The target is a tail fiber assembly protein.

Target sequence: MKLINLQRYILMNYFLGDGIQYFIDATGKDWYKSLPKFTKKYSLAIENDTGVIRSISEDASRLYPGGLTVVDVDSIPAGCDIFGGWVFDGEKVIPREYTLAEQQRQSDEKKKTLLAEAEATISTLERAVRLGMATGEEIRRLEAWERYSVLVSRVKQSDDWPQKPE

Starting minibinder: SLLEEYRRMFRAAMEENRERFESIESPEFRLLLLVDMNGKVIDEFFGRYLDLMTPEEMQEVTEVMNREYDRAKAALQ

This is the structural model for those sequences.
């Protein structure tokens, strides 16, 4: 069940009486008359433009619908909350997309982690070579990890991450 | 506490609407009046206190909101 952009409206006949806030969705459906049709486990009140989840209930009648879209779903991800980090994409609940600044920060942290892993591996292999203890396979791995480290250091925002050596 | 303030607001709204609930014979229409009243109390409470709440306090208040509503809904059936 879905009610799109529920707005206050005026009825010719107030079927619940005066002083009630009546709501109609973009398709002409009344909020109160639609409540029994919300039969899926979770009812979500979401922002119209972004799909950001503002409330969640197992009973749609607990929701305040004004200025929102209401939809039901059979399941939501573990940890889903109403604090603005979750959106309904038209089909399912997903984490909210990060801003460009947040995306860049995540990319920088990944680069830092991958370079640290490569350095640890390279240090061990370099030591084996220096001590004359490296196998032919360890020499090949050292070269592969050094190449990988250089490629990771050069990754830019829109680039794919290089594949780790074996 | 914010929890006590919500309980007071909800129960005050129930008292303000008591005659209206009593005048409606249909259990279905009594429930829909409760739905309207509940939405108004929630809207007013967040209008006053949303900027003053942590996420943890908001979760606690939401649990109280659900409990007060469920109790009132059961009493109207």
């Amino acid at each position: 069940m879905k009610l799109i952009n529920l707005q206050r409206y005026i009825l010719m006949n107030y079927f619940l009486g005066d002083g009630i806030q009546y709501f109609i969705d973009a398709t002409g459906k009344d909020w109160y008359k639609s409540l029994p049709k919300f039969t899926k486990k979770y009812s979500l009140a979401i922002e119209n433009d972004t799909g950001v989840i503002r409330s969640i209930s197992e009973d749609a009648s607990r929701l305040y619908p004004g200025g929102l879209t209401v939809v039901d779903v059979d399941s939501i991800p573990a940890g889903c909350d109403i604090f603005g980090g979750w959106v309904f994409d038209g089909e399912k609940v997903i984490p909210r997309e990060y801003t460009l600044a947040e995306q860049q920060r995540q990319s920088d942290e990944k680069k830092k982690t991958l370079l640290a892993e490569a350095e640890a591996t390279i240090s061990t292999l370099e030591r084996a070579v220096r001590l004359g203890m490296a196998t032919g396979e360890e020499i090949r791995r050292l070269e592969a990890w050094e190449r990988y480290s250089v490629l990771v250091s050069r990754v830019k925002q829109s680039d794919d991450w290089p594949q780790k050596p074996e | 506490s914010l929890l006590e303030e919500y309980r007071r607001m909800f129960r005050a709204a129930m008292e303000e609407n008591r005659e209206r609930f009593e005048s409606i014979e249909s259990p279905e229409f009594r429930l829909l009046l409760l739905v309207d009243m509940n939405g108004k109390v929630i809207d007013e409470f967040f209008g006053r206190y949303l900027d003053l709440m942590t996420p943890e306090e908001m979760q606690e208040v939401t649990e109280v909101m659900n409990r007060e509503y469920d109790r009132a809904k059961a009493a109207l059936q």

Every structure and every effect on binding described here is a computer prediction, not a measurement.

## Round 1: D70T

Asp70, on the binder's third helix, forms a salt bridge with target Arg62 but sits near the like-charged target Asp59. Does D70T favor or disfavor complex formation?

The prediction strongly disfavors it, and no reliable binding pose emerges. Losing the salt bridge probably costs more than easing the repulsion gains. The starting sequence remains the best design so far, the base for each round until something beats it.

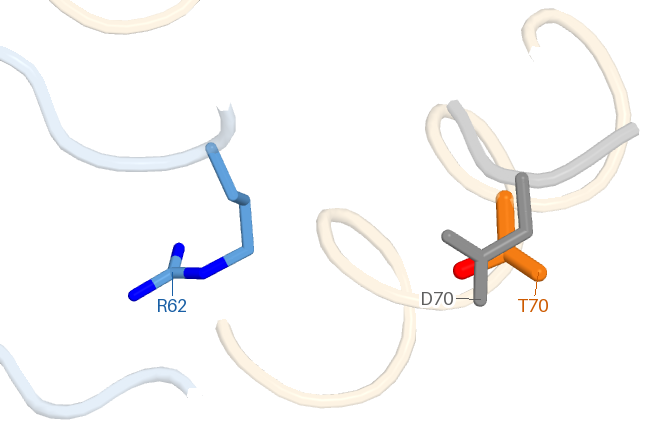
D70T beside target Arg62, with the old side chain in gray, the new one in orange and the target in blue. The close-ups each come from a single predicted structure, whose polar contacts are dashed; some don't hold up in repeat predictions, and the text doesn't count them.

## Round 2: Y69Q

Next door, binder Tyr69 hydrogen-bonds to target Ser61 and rests against both Ser61 and Arg62. Does Y69Q make the binder less effective?

Yes, predicted binding is far weaker, and the binder's placement becomes uncertain. Glutamine can still form hydrogen bonds, but it likely cannot replace the ring's reach and broad surface.

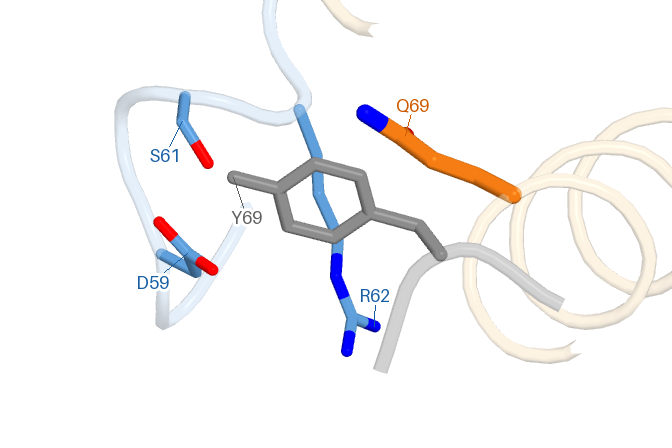
Y69Q with target Asp59, Ser61 and Arg62.

## Round 3: N66R

Binder Asn66, also on helix 3, lies against target Arg62. What does N66R do to affinity?

It sharply reduces predicted affinity. There is no dependable complex to inspect, but repulsion between the two arginines is a plausible cause.

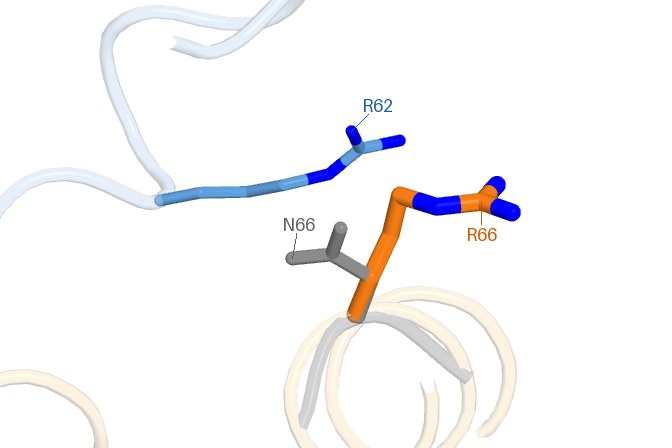
N66R, laid onto the earlier design's pose, beside target Arg62.

## Round 4: Y69F

Y69F keeps the binder's ring against target Ser61 and Arg62 in principle, but removes the hydroxyl available to bond with Ser61. Is complex formation favored or disfavored?

It is heavily disfavored in the prediction, which finds no convincing arrangement of the pair. Together with Y69Q, this suggests that the position needs both ring and hydroxyl.

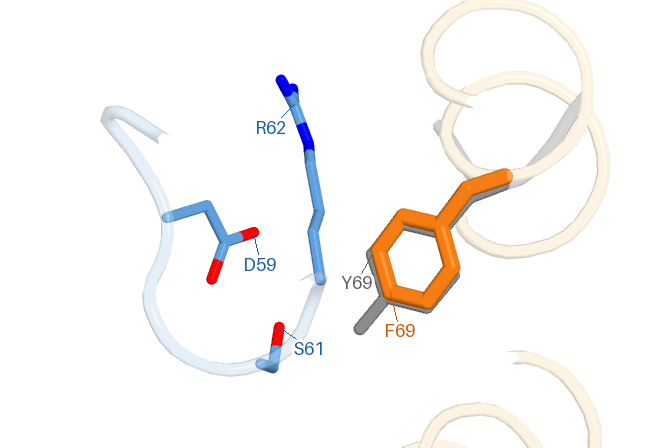
Y69F near target Asp59, Ser61 and Arg62.

## Round 5: L3M+Y69F

Binder Leu3, on helix 1, has no consistent contact with the target, while Tyr69 meets target Ser61 and Arg62. Is the binder less effective with L3M+Y69F?

Yes, it is predicted to be much less effective, and its pose is again unresolved. Methionine away from the interface apparently cannot make up for the missing hydroxyl.

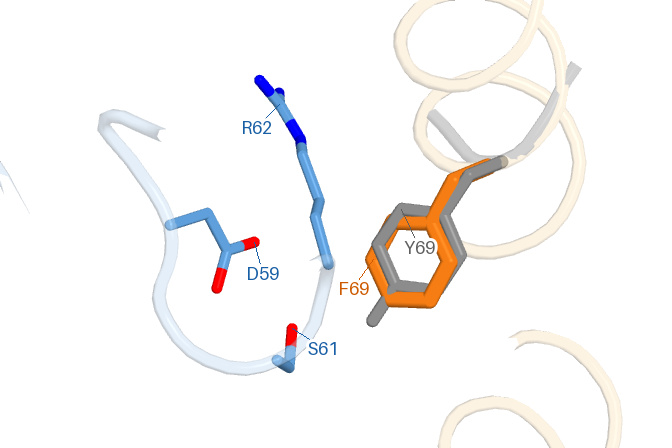
The Y69F mutation of this pair, with target Asp59, Ser61 and Arg62.

## Round 6: K40R+Y69E

On helix 2, binder Lys40 hydrogen-bonds to the backbone of target Gly19 and leans on target Gln21. Binder Tyr69 is the partner of target Ser61 and Arg62. What happens to affinity with K40R+Y69E?

Computed affinity falls steeply, leaving no trustworthy contacts to read. Earlier rounds make the loss of tyrosine the likelier culprit, but the two effects cannot be separated.

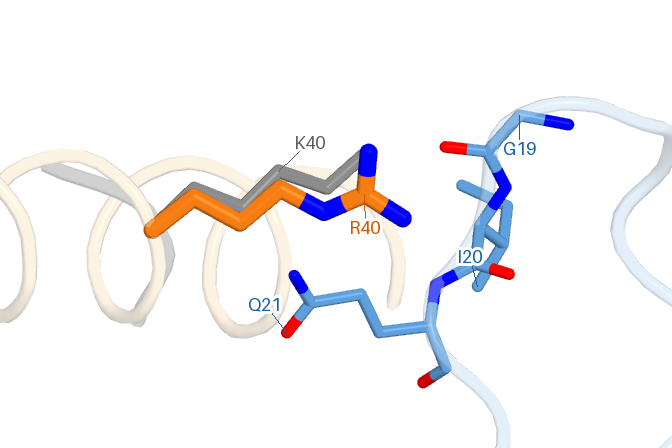
K40R, overlaid on the earlier design's pose, with target Gly19, Ile20 and Gln21.

## Round 7: V35I+D36S

Val35, on binder helix 2, nestles against target Tyr32, Leu35 and Ser61. Its neighbor Asp36 touches target Ile20 and Tyr32, and hydrogen-bonds to Tyr32 and the backbone of target Gln21. Does V35I+D36S favor the complex?

No, the modelled complex is disfavored and its geometry is uncertain. Isoleucine may crowd a snug site, serine may be too short to keep the hydrogen bonds, or both.

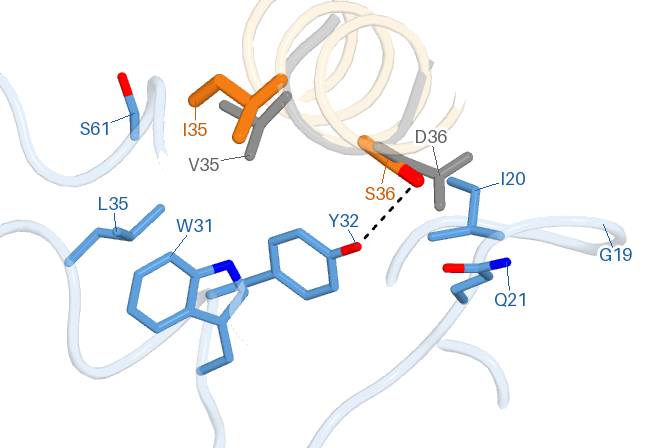
V35I+D36S among target residues including Ile20, Gln21, Tyr32, Leu35 and Ser61.

## Round 8: K73M

Binder Lys73, near the end of helix 3, forms a salt bridge with target Asp59. Does K73M leave the binder less effective?

Yes, expected binding is far poorer, with no settled pose. Methionine is similarly long and flexible but neutral, so the positive charge is probably what matters.

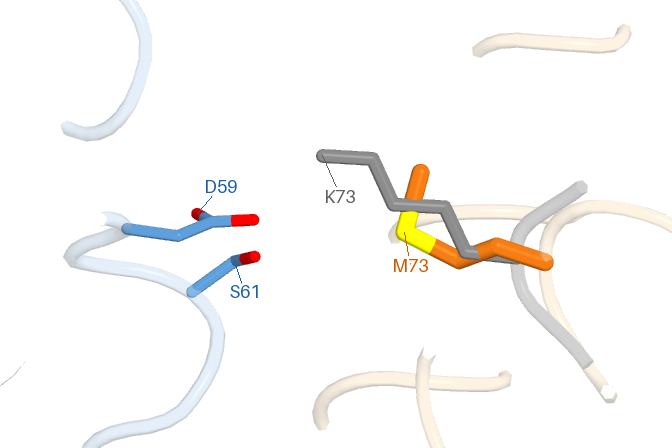
K73M, placed on the earlier design's pose, with target Asp59 and Ser61.

## Round 9: R20M

From helix 1, binder Arg20 hydrogen-bonds to the backbone of Asp18 in a target loop. How does R20M affect affinity?

Predicted affinity drops a long way, and the binder cannot be placed reliably. A methionine side chain cannot donate that hydrogen bond, which may explain the loss.

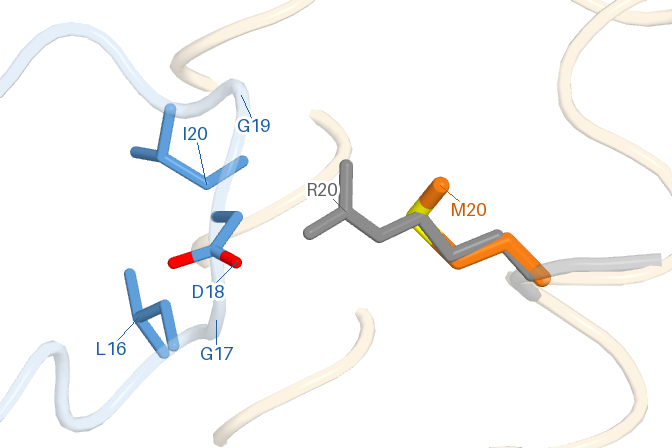
R20M, laid onto the earlier design's pose, beside target residues Leu16 through Ile20.

## Round 10: D43H

Binder Asp43, on helix 2, sits against target Tyr64. Does D43H help or hinder complex formation?

It is predicted to hinder it severely, and no clear binding mode remains. Histidine gives up the negative charge and adds a bulky ring, either of which could suit this spot poorly.

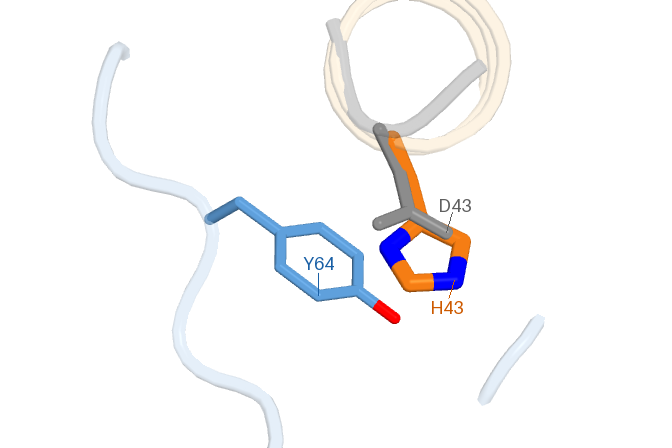
D43H next to target Tyr64.

## Round 11: Y69W

Y69W puts a larger aromatic group where binder Tyr69 touches target Ser61 and Arg62. Does that make the binder less effective?

Yes, modelled binding is much worse, without a credible pose. Tryptophan has a ring system and a hydrogen-bond donor, but probably not in the geometry that lets tyrosine reach Ser61.

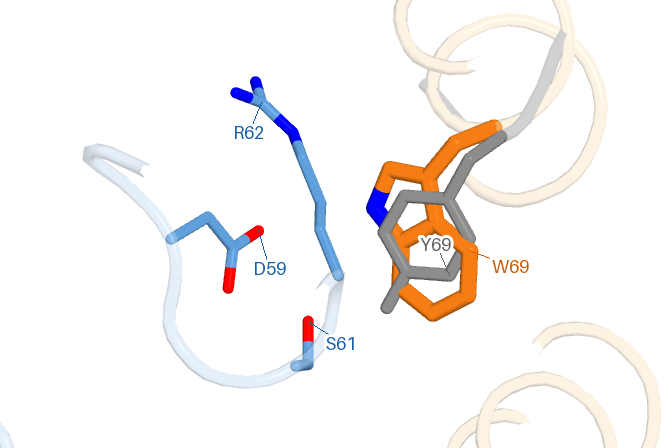
Y69W, overlaid on the earlier design's pose, with target Asp59, Ser61 and Arg62.

## Round 12: D43E

D43E lengthens binder Asp43, which touches target Tyr64, by one carbon and keeps its charge. What does that do to affinity?

It raises predicted affinity. Glu43 still lies against Tyr64, and now hydrogen-bonds to it and to target Gln21 while forming a salt bridge with target Arg8. The extra length seems to bring the carboxylate within reach of these partners. This becomes the best design so far.

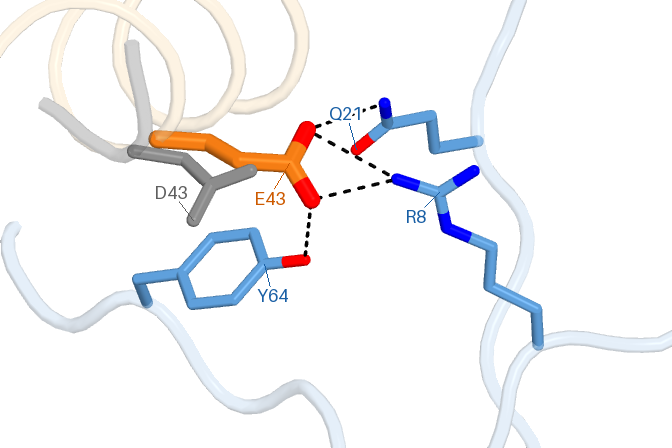
D43E with target Arg8, Gln21 and Tyr64.

## Round 13: V35L+K40W

Binder Val35 fits against target Tyr32, Leu35 and Ser61, and binder Lys40 contacts target Gln21 and the Gly19 backbone. With Glu43 in place, is complex formation favored by V35L+K40W?

No, it is strongly disfavored in the prediction, and the pose is in doubt. Both side chains grow, and tryptophan lacks lysine's charged amine, so crowding or a lost hydrogen bond could be responsible. Neither mutation can be blamed individually, and neither is kept.

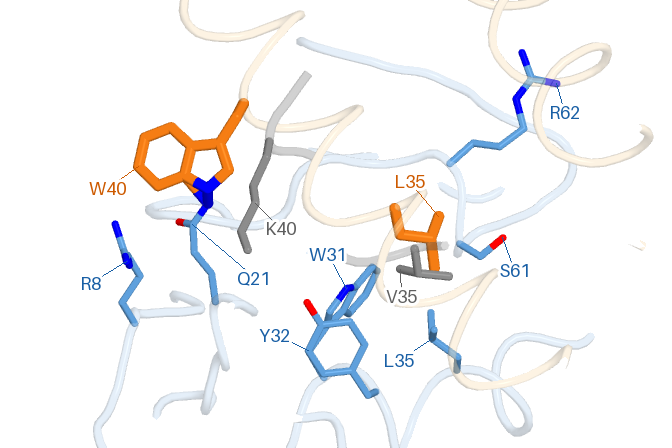
V35L+K40W among target residues including Gln21, Tyr32, Leu35 and Ser61.

## Round 14: N66Y

Back on helix 3, binder Asn66 touches only target Arg62. Does N66Y make the binder less effective?

No, it is predicted to be more effective. Tyr66 lies against target Ile56, Ser57 and Arg62 and hydrogen-bonds to the Ile56 backbone. Elsewhere, contact with target Phe83 shifts from binder Met58 to binder Gln59. Unlike the arginine tried earlier, tyrosine can likely reach the target's strand without repelling Arg62. N66Y joins D43E in the best design so far.

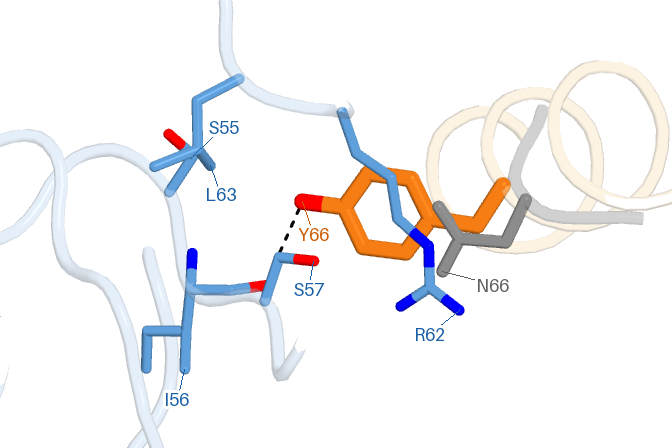
N66Y with target Ser55, Ile56, Ser57, Arg62 and Leu63.

## Round 15: L31F

Binder Leu31, on helix 2, makes no lasting contact with the target. What does L31F mean for affinity?

Computed affinity rises. Phe31 reaches target Ser61, so the larger ring probably fills space that leucine leaves open. The mutation is carried forward.

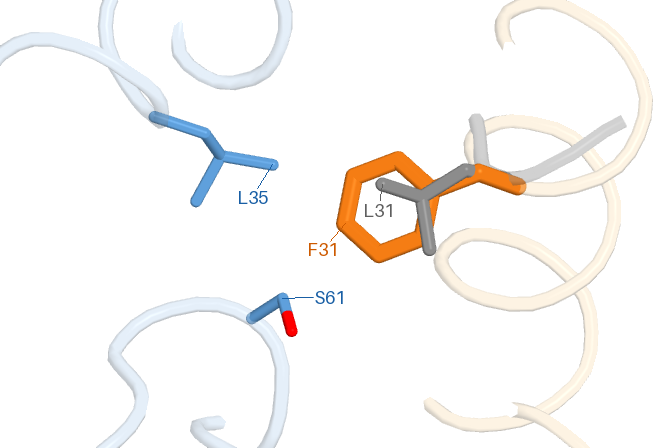
L31F near target Leu35 and Ser61.

## Round 16: F46Q+M58Y

Binder Phe46, on helix 2, has no regular partner on the target, and Met58, on helix 3, now only grazes target Phe83. Does F46Q+M58Y favor or disfavor the complex?

The prediction favors it. Tyr58 hydrogen-bonds to the backbone of target Arg54 and presses against target Arg54 and Ile82, while Gln46 gains no stable contact. That points toward the tyrosine, but neither mutation is tested alone, so the credit belongs to the pair. Both enter the best design so far.

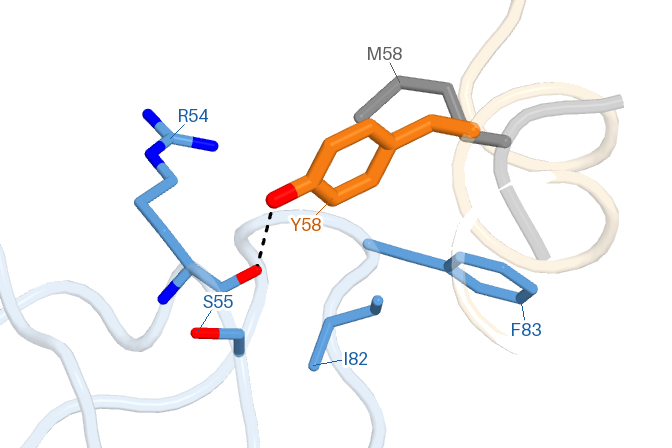
M58Y with target Arg54, Ser55, Ile82 and Phe83.

## Round 17: D70S

Binder Asp70 still pairs with target Arg62, close to the negative charge of target Asp59. Is the binder less effective with D70S?

Yes, predicted binding is far weaker. Ser70 makes no sustained contact, and binder Tyr66 loses its backbone hydrogen bond and its contacts with target Ile56 and Ser57. As with threonine, the missing salt bridge is the likely cause, and it may also help hold Tyr66 against the strand. Asp70 stays.

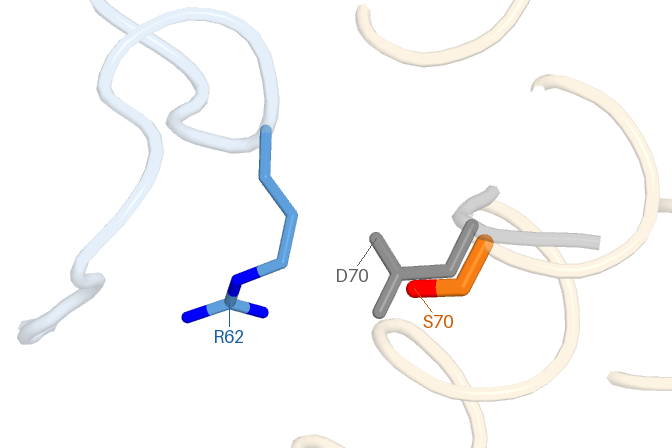
D70S beside target Arg62.

## What this target wants

The best design overall comes from round 16. It carries L31F+D43E+F46Q+M58Y+N66Y and is predicted to bind far better than the start.

Final sequence: SLLEEYRRMFRAAMEENRERFESIESPEFRFLLLVDMNGKVIEEFQGRYLDLMTPEEYQEVTEVMYREYDRAKAALQ

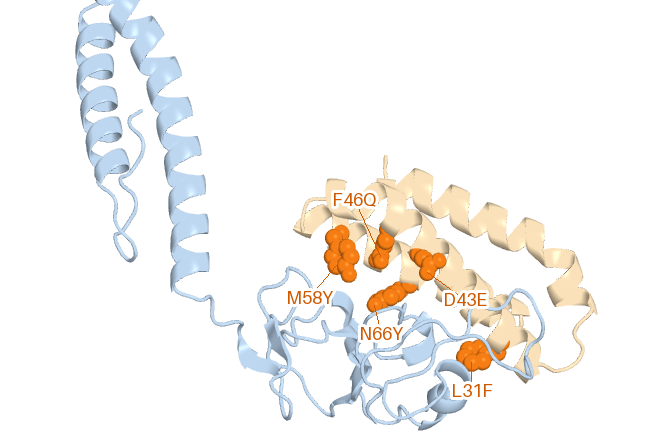
The whole final complex, with the target in pale blue, the binder in pale orange and the side chains that differ from the start as orange spheres.

The predictions favor an interface carried by binder helices 2 and 3. On helix 3, they favor complementary charges: Asp70 for target Arg62, and Lys73 for target Asp59. They also favor tyrosines that combine packing with a hydrogen bond: Tyr69 at target Ser61, Tyr66 at the backbone of target Ile56, and Tyr58, tested only alongside Gln46, at the backbone of target Arg54.

On helix 2, the preferred residues are phenylalanine at 31 and glutamate at 43. Glu43 keeps its hydrogen bond to target Tyr64 in the final model, though its links to target Arg8 and Gln21 do not persist. Binder Phe29, Leu32 and Val35 cover a hydrophobic patch made of target Leu16, Tyr32 and Leu35, while binder Asp36 and Lys40 hydrogen-bond to the target's loop backbone at Gln21 and Gly19.

The predictions argue against neutralizing binder Asp70 or Lys73, replacing Tyr69 even with another aromatic, or placing arginine at 66 or histidine at 43. They also disfavor methionine in place of Arg20, although that arginine is not among the final contacts. Positions 35, 36 and 40 are changed only in paired mutations, so their individual needs are less certain, but each comparison favors keeping valine, aspartate and lysine there.